The binder covers a patch of an SCO family protein from Propionibacteriaceae that takes in short strands, the loops around them, a stretch near the N-terminus and one face of the C-terminal helix. The strands are largely hydrophobic, while the helix mixes leucines with charged residues.

Target sequence: MPDPYTMPNKTLTDTSGRPYNLATSPSKPVTLVFFGYTHCPDVCLTVLSDVTQALSRMNPASRDQIQMVFITTDPARDSPKVVGAYLARFDPTFIGLTGDLATIKSVAERVGVDIEGTKKLPSGGYEVGHSAQVIGFDKRHQGIVIWTPSTPVGDMTHDFELLVARQ

The starting design is an 83-residue helical minibinder: MFEEKSAEELKKIAEELKKQAEEEKEKLKKEGKRLNFEQMAYYVNLKFLLSLAERDPELFRYMIARLLRRIEKSGLPGFKIKQ

Folding the sequences together gives this model.
């Protein structure tokens, strides 16, 4: 079977305004990816808070093997500075990415996130709809598991530890 | 309980569910509709975990058993587990 959910060789812009290549820039063996936007009223806050809490419960050495990557679906409003300030309220180690909307949509489609099924925002971006899930990628950049807003924090912590241990 | 089944048994259940979900997705498409948020999350997660089954059967077994419990409790169309 093909591996349809591999992180693509695409470049976005991080919160310092520098290029970030999704295939080559991750320095840690486990990558968590969430597509959201800073004006998201409920679900993004829940997801980011739960991930922050799950990561904080981990053994520190294991936690250090994970990068959490937030990719905006509303880049017109979500500049590098806006995303940076937003993520710092949860965990300043979170990597925030913005950039060209067409590129962001291409990345989402490549990793199995269906932006087309969500509502378009007046700013030209998209609501979080089907993208309200966290995707776990292994060291080969293959998507292997997802977590939803209904996943208990304790289950996420256990799964994060297990993924790290098996890299 | 799913936790007591072998990786091969769980793989068969997951493959059947994935096929069922694909049929539901196609049915909805003909009606101009889409899988809802929860259905789509389950469908994508089934595909992800099935791709893991050969590489790491033990990790697959653990992750898929919990997913299948959640699917069973959901009662969602296109995600019915046969007893």
């Amino acid at each position: 079977m093909p591996d349809p959910y591999t992180m693509p060789n695409k470049t976005l812009t991080d919160t310092s305004g520098r290029p970030y290549n999704l295939a080559t820039s991750p320095s840690k063996p486990v990558t968590l990816v969430f597509f959201g936007y800073t004006h998201c009223p409920d679900v993004c806050l829940t997801v980011l808070s739960d991930v922050t809490q799950a990561l904080s419960r981990m053994n520190p050495a294991s936690r250090d093997q994970i990068q959490m990557v937030f990719i905006t679906t509303d880049p017109a409003r979500d500049s590098p500075k806006v995303v940076g300030a937003y993520l710092a309220r949860f965990d300043p180690t979170f990597i925030g990415l913005t950039g060209d909307l067409a590129t962001i949509k291409s990345v989402a489609e490549r990793v199995g996130v269906d932006i087309e099924g969500t509502k378009k925002l007046p700013s030209g971006g998209y609501e979080v709809g089907h993208s309200a899930q966290v995707i776990g990628f292994d060291k080969r950049h293959q998507g292997i598991v997802i977590w939803t807003p209904s996943t208990p924090v304790g289950d996420m912590t256990h799964d994060f530890e297990l993924l790290v241990a098996r890299q | 309980m799913f936790e007591e089944k072998s990786a091969e048994e769980l793989k068969k259940i997951a493959e059947e569910l994935k096929k069922q979900a694909e049929e539901e997705k196609e049915k909805l498409k003909k009606e101009g509709k889409r899988l809802n948020f929860e259905q789509m999350a389950y469908y994508v997660n089934l595909k992800f975990l099935l791709s893991l089954a050969e590489r790491d059967p033990e990790l697959f077994r653990y992750m898929i058993a919990r997913l299948l419990r959640r699917i069973e409790k959901s009662g969602l169309p296109g995600f019915k587990i046969k007893q």

All structures and binding effects here are computed, and none has been measured. Each round mutates the working design, meaning the best so far, and is compared with it.

## Round 1: D56Q

We look at target binding for the D56Q variant, and the prediction is a loss relative to the working design. The binder's Asp56, in the loop between helices 2 and 3, forms a salt bridge with the target's Arg166. Glutamine is polar but lacks the charge for that pairing, which may be why the variant finds no reliable placement on the target.

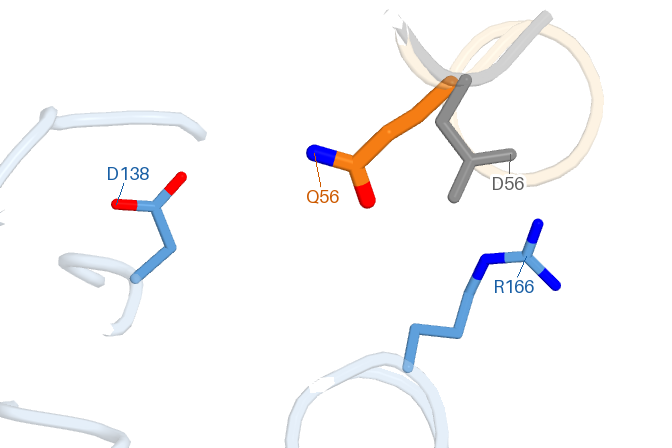
D56Q laid onto the earlier design's pose, with the old side chain gray, the new one orange, and target residues Asp138 and Arg166 blue. Each close-up shows one of several predicted models, with close polar atoms joined by dashes; the text goes by what most predictions agree on, which may be fewer bonds.

## Round 2: L49F

Next comes L49F, which gives a looser predicted binder than the working design. Leu49 on binder helix 2 only grazes the target's Ile144 and Val145. A larger ring might fill that gap or crowd it. The modelled complex becomes uncertain, so crowding is only a guess.

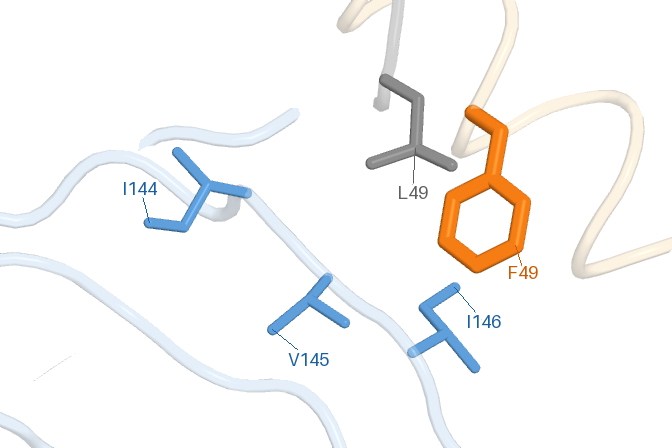
L49F beside target residues Ile144, Val145 and Ile146.

## Round 3: N36D

For N36D, the computed verdict is inconsequential. The binder's position 36 lies in the loop before helix 2, and neither asparagine nor aspartate holds a lasting contact with the target. The added charge seems to have nothing to act on, and Asn36 stays.

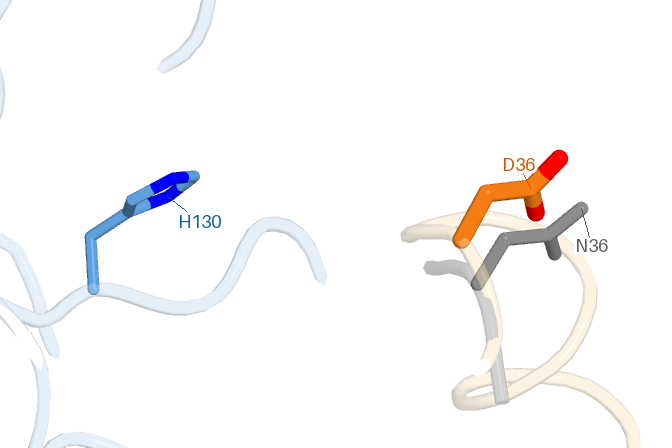
N36D with the target's His130.

## Round 4: R34D

Testing R34D returns predicted parity with the working design. Arg34, in the same binder loop, makes a salt bridge with the target's Asp114. Reversing the charge removes it, and the binder's Phe37 also loses touch with the target's His130. Exposed salt bridges often contribute little because water competes for both partners, which may apply here. Arg34 is kept.

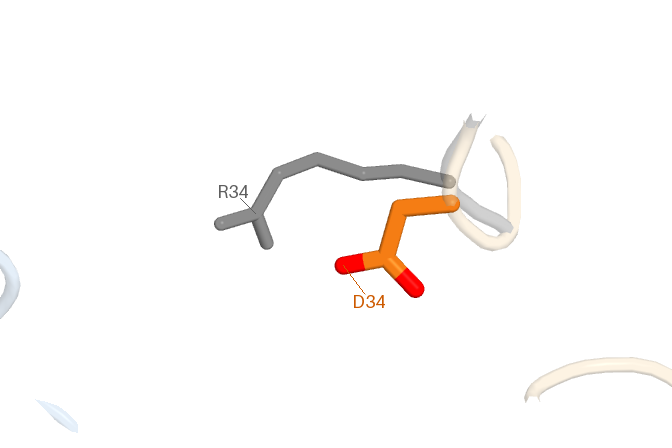
R34D, with the old binder laid onto the new pose and no target residue near enough to draw.

## Round 5: N45F and R70N

Together, N45F and R70N make a binder expected to hold the target more loosely. Asn45 on binder helix 2 rests against the target's Ile146 and hydrogen-bonds to its backbone, a bond phenylalanine's side chain cannot make. Arg70 on binder helix 3 only brushes the target loop from Thr148 to Pro152. The variant has no dependable pose. The missing hydrogen bond is a plausible cause, but the two mutations cannot be separated.

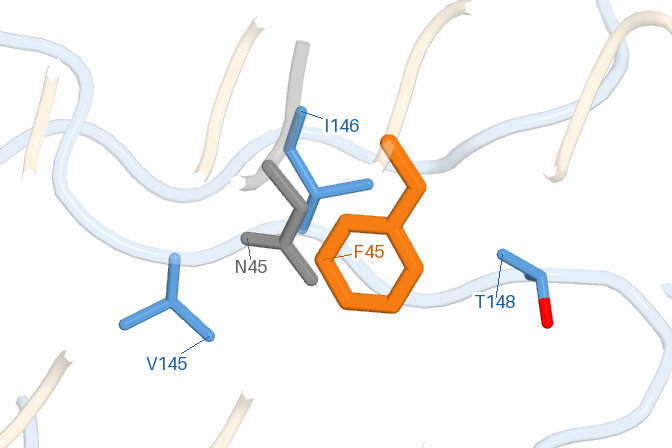
N45F near target residues Val145, Ile146 and Thr148.

## Round 6: M63I

The verdict on M63I is no real change in predicted binding. Met63 on binder helix 3 lies against the target's Asp159, whereas the shorter, branched isoleucine meets Val145 instead. This looks like an even trade, and the working design keeps methionine.

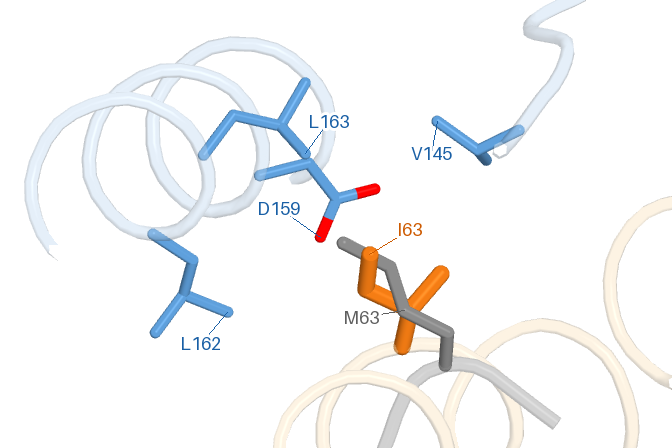
M63I among target residues Val145, Asp159, Leu162 and Leu163.

## Round 7: F48S

With F48S, modelled binding comes out level with the working design. Phe48 on binder helix 2 covers the target's Tyr5, Ile135 and the stretch from Gly143 to Ile146. Serine keeps Tyr5 and hydrogen-bonds to the Gly143 backbone. Meanwhile, the binder's Phe37, Val44 and Asn45 pick up the target's Ser131, Tyr5 and Val145, respectively. These gains may offset the lost ring, or the ring may be an imperfect fit. The mutation is not adopted.

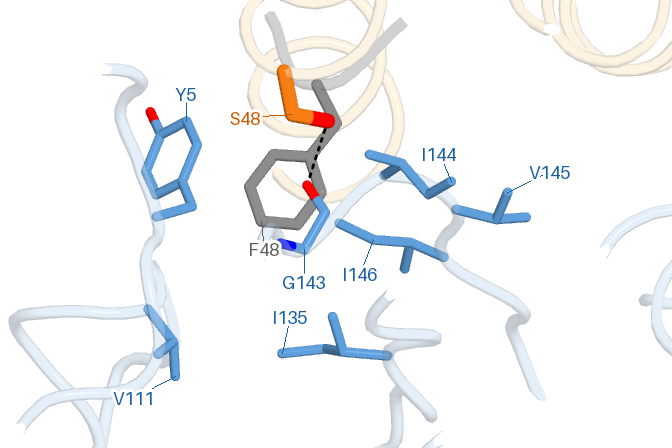
F48S with target residues Tyr5, Val111, Ile135 and Gly143 to Ile146.

## Round 8: D56W

Here we evaluate D56W, and the result is a far looser predicted binder. Tryptophan cannot replace the salt bridge from the binder's Asp56 to the target's Arg166, and no convincing complex emerges. Glutamine also lacks the charge, so the larger drop may reflect the added burden of a bulky ring in a short loop.

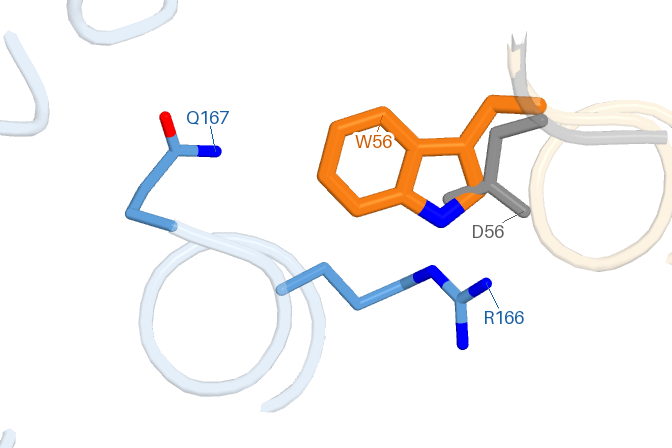
D56W laid onto the earlier design's pose, near the target's Arg166 and Gln167.

## Round 9: V44A and L59E

For V44A with L59E, the computed verdict is detrimental. Val44 on binder helix 2 just reaches the target's Gly112, while Leu59 on helix 3 nestles against the target's Leu162 and Arg166. Glutamate could in principle pair with that arginine, but it also puts a charge beside a leucine, and alanine offers less surface than valine. The variant's placement is uncertain, and either mutation could be responsible.

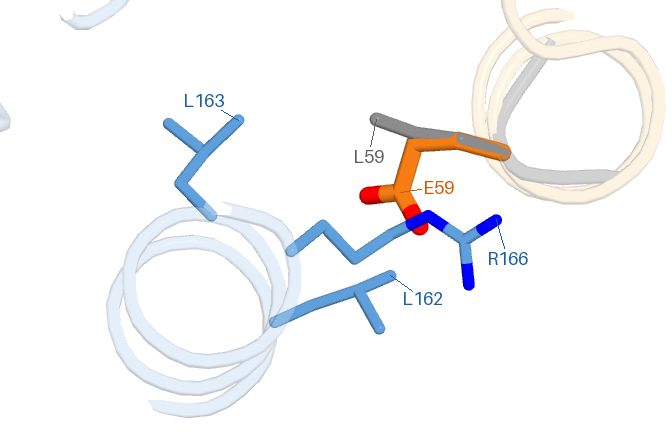
L59E laid onto the earlier design's pose, beside target residues Leu162, Leu163 and Arg166.

## Round 10: M63F

We examine M63F, and the prediction is a gain over the working design. On binder helix 3, methionine touches the target's Asp159, and isoleucine reaches only Val145. Phenylalanine meets both and adds Leu163, although the binder's Phe37 slips off the target's His130. The broad ring appears to span the space between the target's strand and helix. M63F joins the working design.

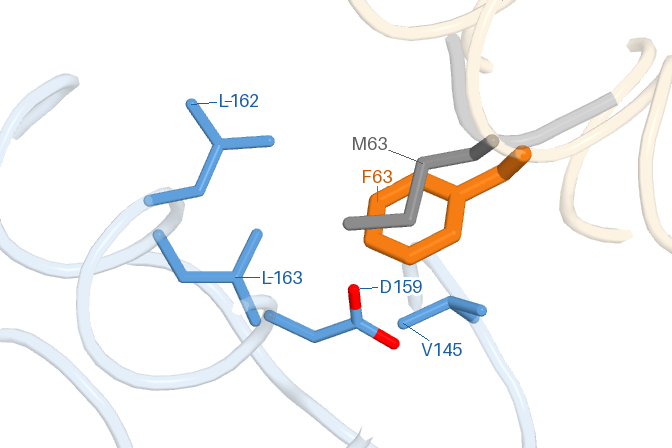
M63F among target residues Val145, Asp159, Leu162 and Leu163.

## Round 11: F48M

F48M yields a binder predicted to be tighter than the working design. At this point, Phe48 on binder helix 2 contacts the target's Tyr5, Val111, Ile135, Gly143 and Ile144. Methionine gives up Val111 but extends along the strand to Val145 and Ile146. The binder's Val44 also gains the target's Tyr5, and Arg70 hydrogen-bonds to the target's Thr151.

A flexible hydrophobic chain may follow this surface better than a rigid ring, while supplying packing that serine cannot. F48M is carried forward.

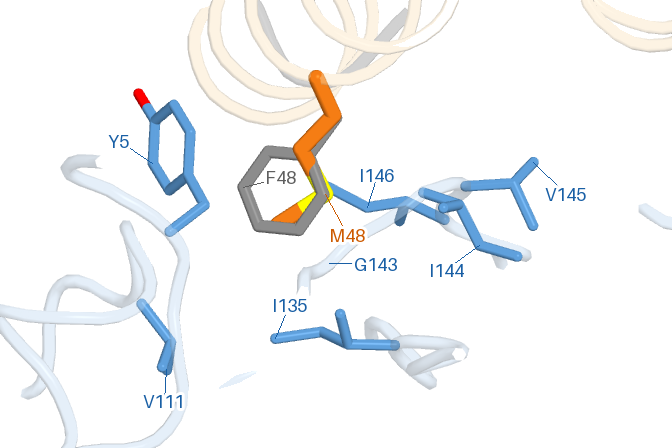
F48M with target residues Tyr5, Val111, Ile135 and Gly143 to Ile146.

## Round 12: M48F and L59F

The verdict on M48F with L59F is strongly detrimental to predicted binding. Back on binder helix 2, Phe48 regains the target's Val111 and loses Val145. On helix 3, Leu59 touches the target's Leu162, and Phe59 adds Ile144, Leu163 and Arg166. Elsewhere, the binder's Phe63 gains Leu162, but its Val44, Leu49 and Arg55 lose packing against the target's Tyr5, Val145 and Gln142.

Undoing the previous round should cost something by itself. The extra ring at 59 may also disturb how helix 2 sits, though L59F is not tested alone. Met48 and Leu59 remain.

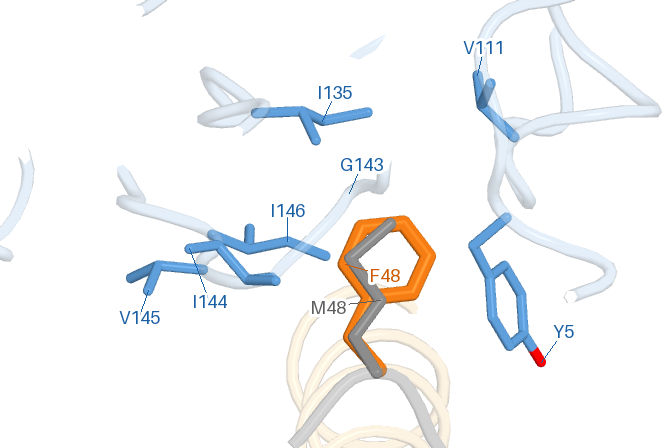
M48F with target residues Tyr5, Val111, Ile135 and Gly143 to Ile146.

## Round 13: V44P and Y62F

Combining V44P and Y62F gives a gain in computed binding. Proline on binder helix 2 keeps valine's contacts with the target's Tyr5, Gly112 and Ile146. On helix 3, Phe62 lacks tyrosine's hydroxyl, so it loses hydrogen bonds to the target's His158 and Asp159, but still lies against His158 and Leu162.

The binder's Lys25 takes over from Arg34 in pairing with the target's Asp114. Binder Phe37 gains the target's Val43 and His130, while Lys47 loses its hydrogen bond to the target's Tyr5. Proline might subtly reshape helix 2, but the contacts do not single out either mutation. Both enter the working design.

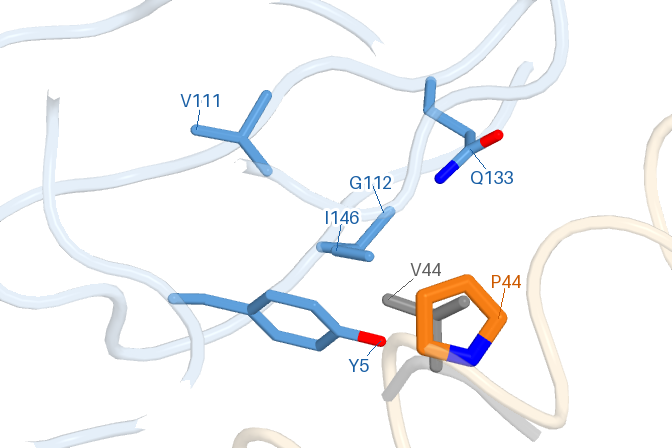
V44P with target residues Tyr5, Val111, Gly112, Gln133 and Ile146.

## Round 14: K47R

With K47R, the binder is predicted to be about as tight as the working design. Lys47 on binder helix 2 leans on the target's Pro4 and Tyr5. Arginine keeps Tyr5 and trades Pro4 for a hydrogen bond to the Asp3 backbone. The binder's Leu49, Arg55 and Arg70 each give up a contact, and Arg55 nears the target's like-charged Arg140. The changes seem to cancel, so lysine stays.

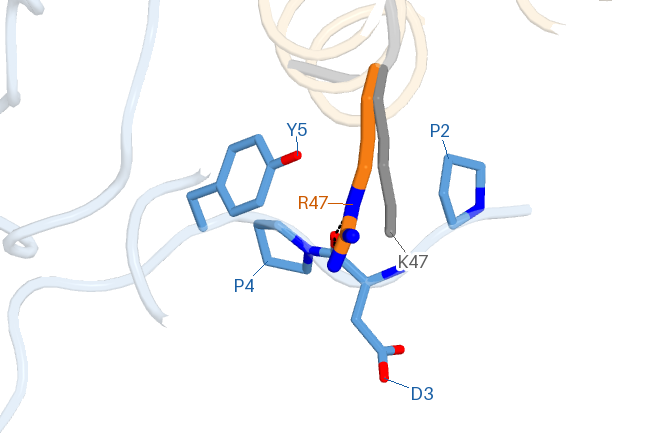
K47R beside target residues Pro2, Asp3, Pro4 and Tyr5.

## Round 15: D56G

For D56G, the modelled verdict is detrimental. Glycine erases the binder loop's salt bridge to the target's Arg166. The binder's Phe63 gains the target's Ile144, but its Lys25, Phe37 and Glu38 lose contacts with Asp114, Val43 and Ser150. Small, polar and bulky replacements have now all fared worse than aspartate, suggesting that its charge matters, perhaps along with its effect on loop shape.

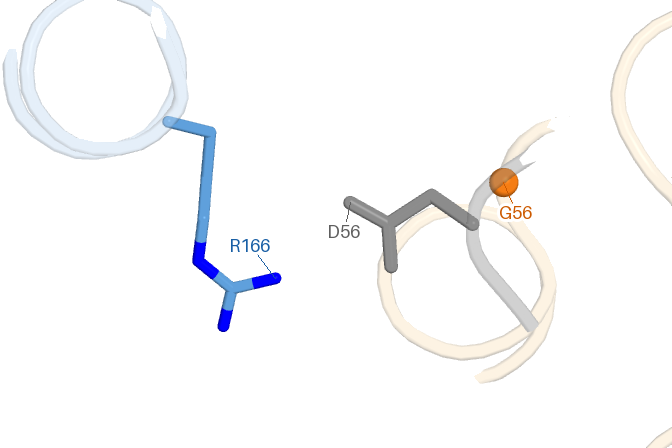
D56G near the target's Arg166.

## Round 16: F62L

We check F62L, and the prediction is a loss relative to the working design. Phe62 on binder helix 3 covers the target's His158 and Leu162, whereas leucine only skims Leu162. The binder's Phe63 gains the target's Ile144, but Pro44 leaves Gly112, and Arg55 and Arg70 lose hydrogen bonds to Gly143 and Thr151. Tyrosine and phenylalanine both reach His158, so the flat ring probably supplies something leucine cannot.

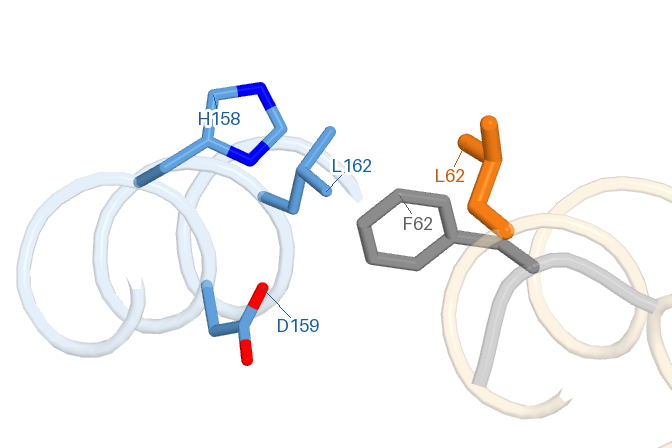
F62L with target residues His158, Asp159 and Leu162.

## What this target wants

The best design comes from round 13 and carries V44P, F48M, Y62F and M63F. It is predicted to bind far better than the starting design, with a confidently modelled interface.

Final sequence: MFEEKSAEELKKIAEELKKQAEEEKEKLKKEGKRLNFEQMAYYPNLKMLLSLAERDPELFRFFIARLLRRIEKSGLPGFKIKQ

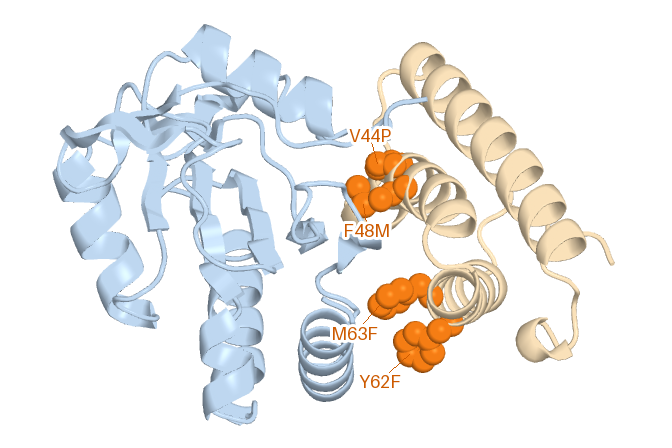
The whole final complex, with the target pale blue, the binder pale orange and side chains that differ from the start as orange spheres.

At the center, the predictions favor hydrophobic side chains matched to the target's shape. That means flexible methionine at binder position 48, over the target's Tyr5, Ile135 and Ile144 to Ile146, and phenylalanine at 63, between the target's Val145 and Leu163. Position 62 favors an aromatic ring against the target's His158 and Leu162. Proline at 44 is supported only in combination with Phe62.

Among polar contacts, the clearest preference is for the binder's Asp56 facing the target's Arg166. The best model also keeps binder Asn45 bonded to the target's Ile146 backbone, and binder Arg55, Arg66 and Arg70 paired with target aspartates, though none of these is tested alone. Binder positions 34, 36 and 47 tolerate the mutations tried.

The predictions argue against removing the charge at 56, losing the ring at 62 or enlarging Leu49 to phenylalanine. More tentatively, since the evidence comes from paired mutations, they favor leaving Asn45 and Leu59 as they are.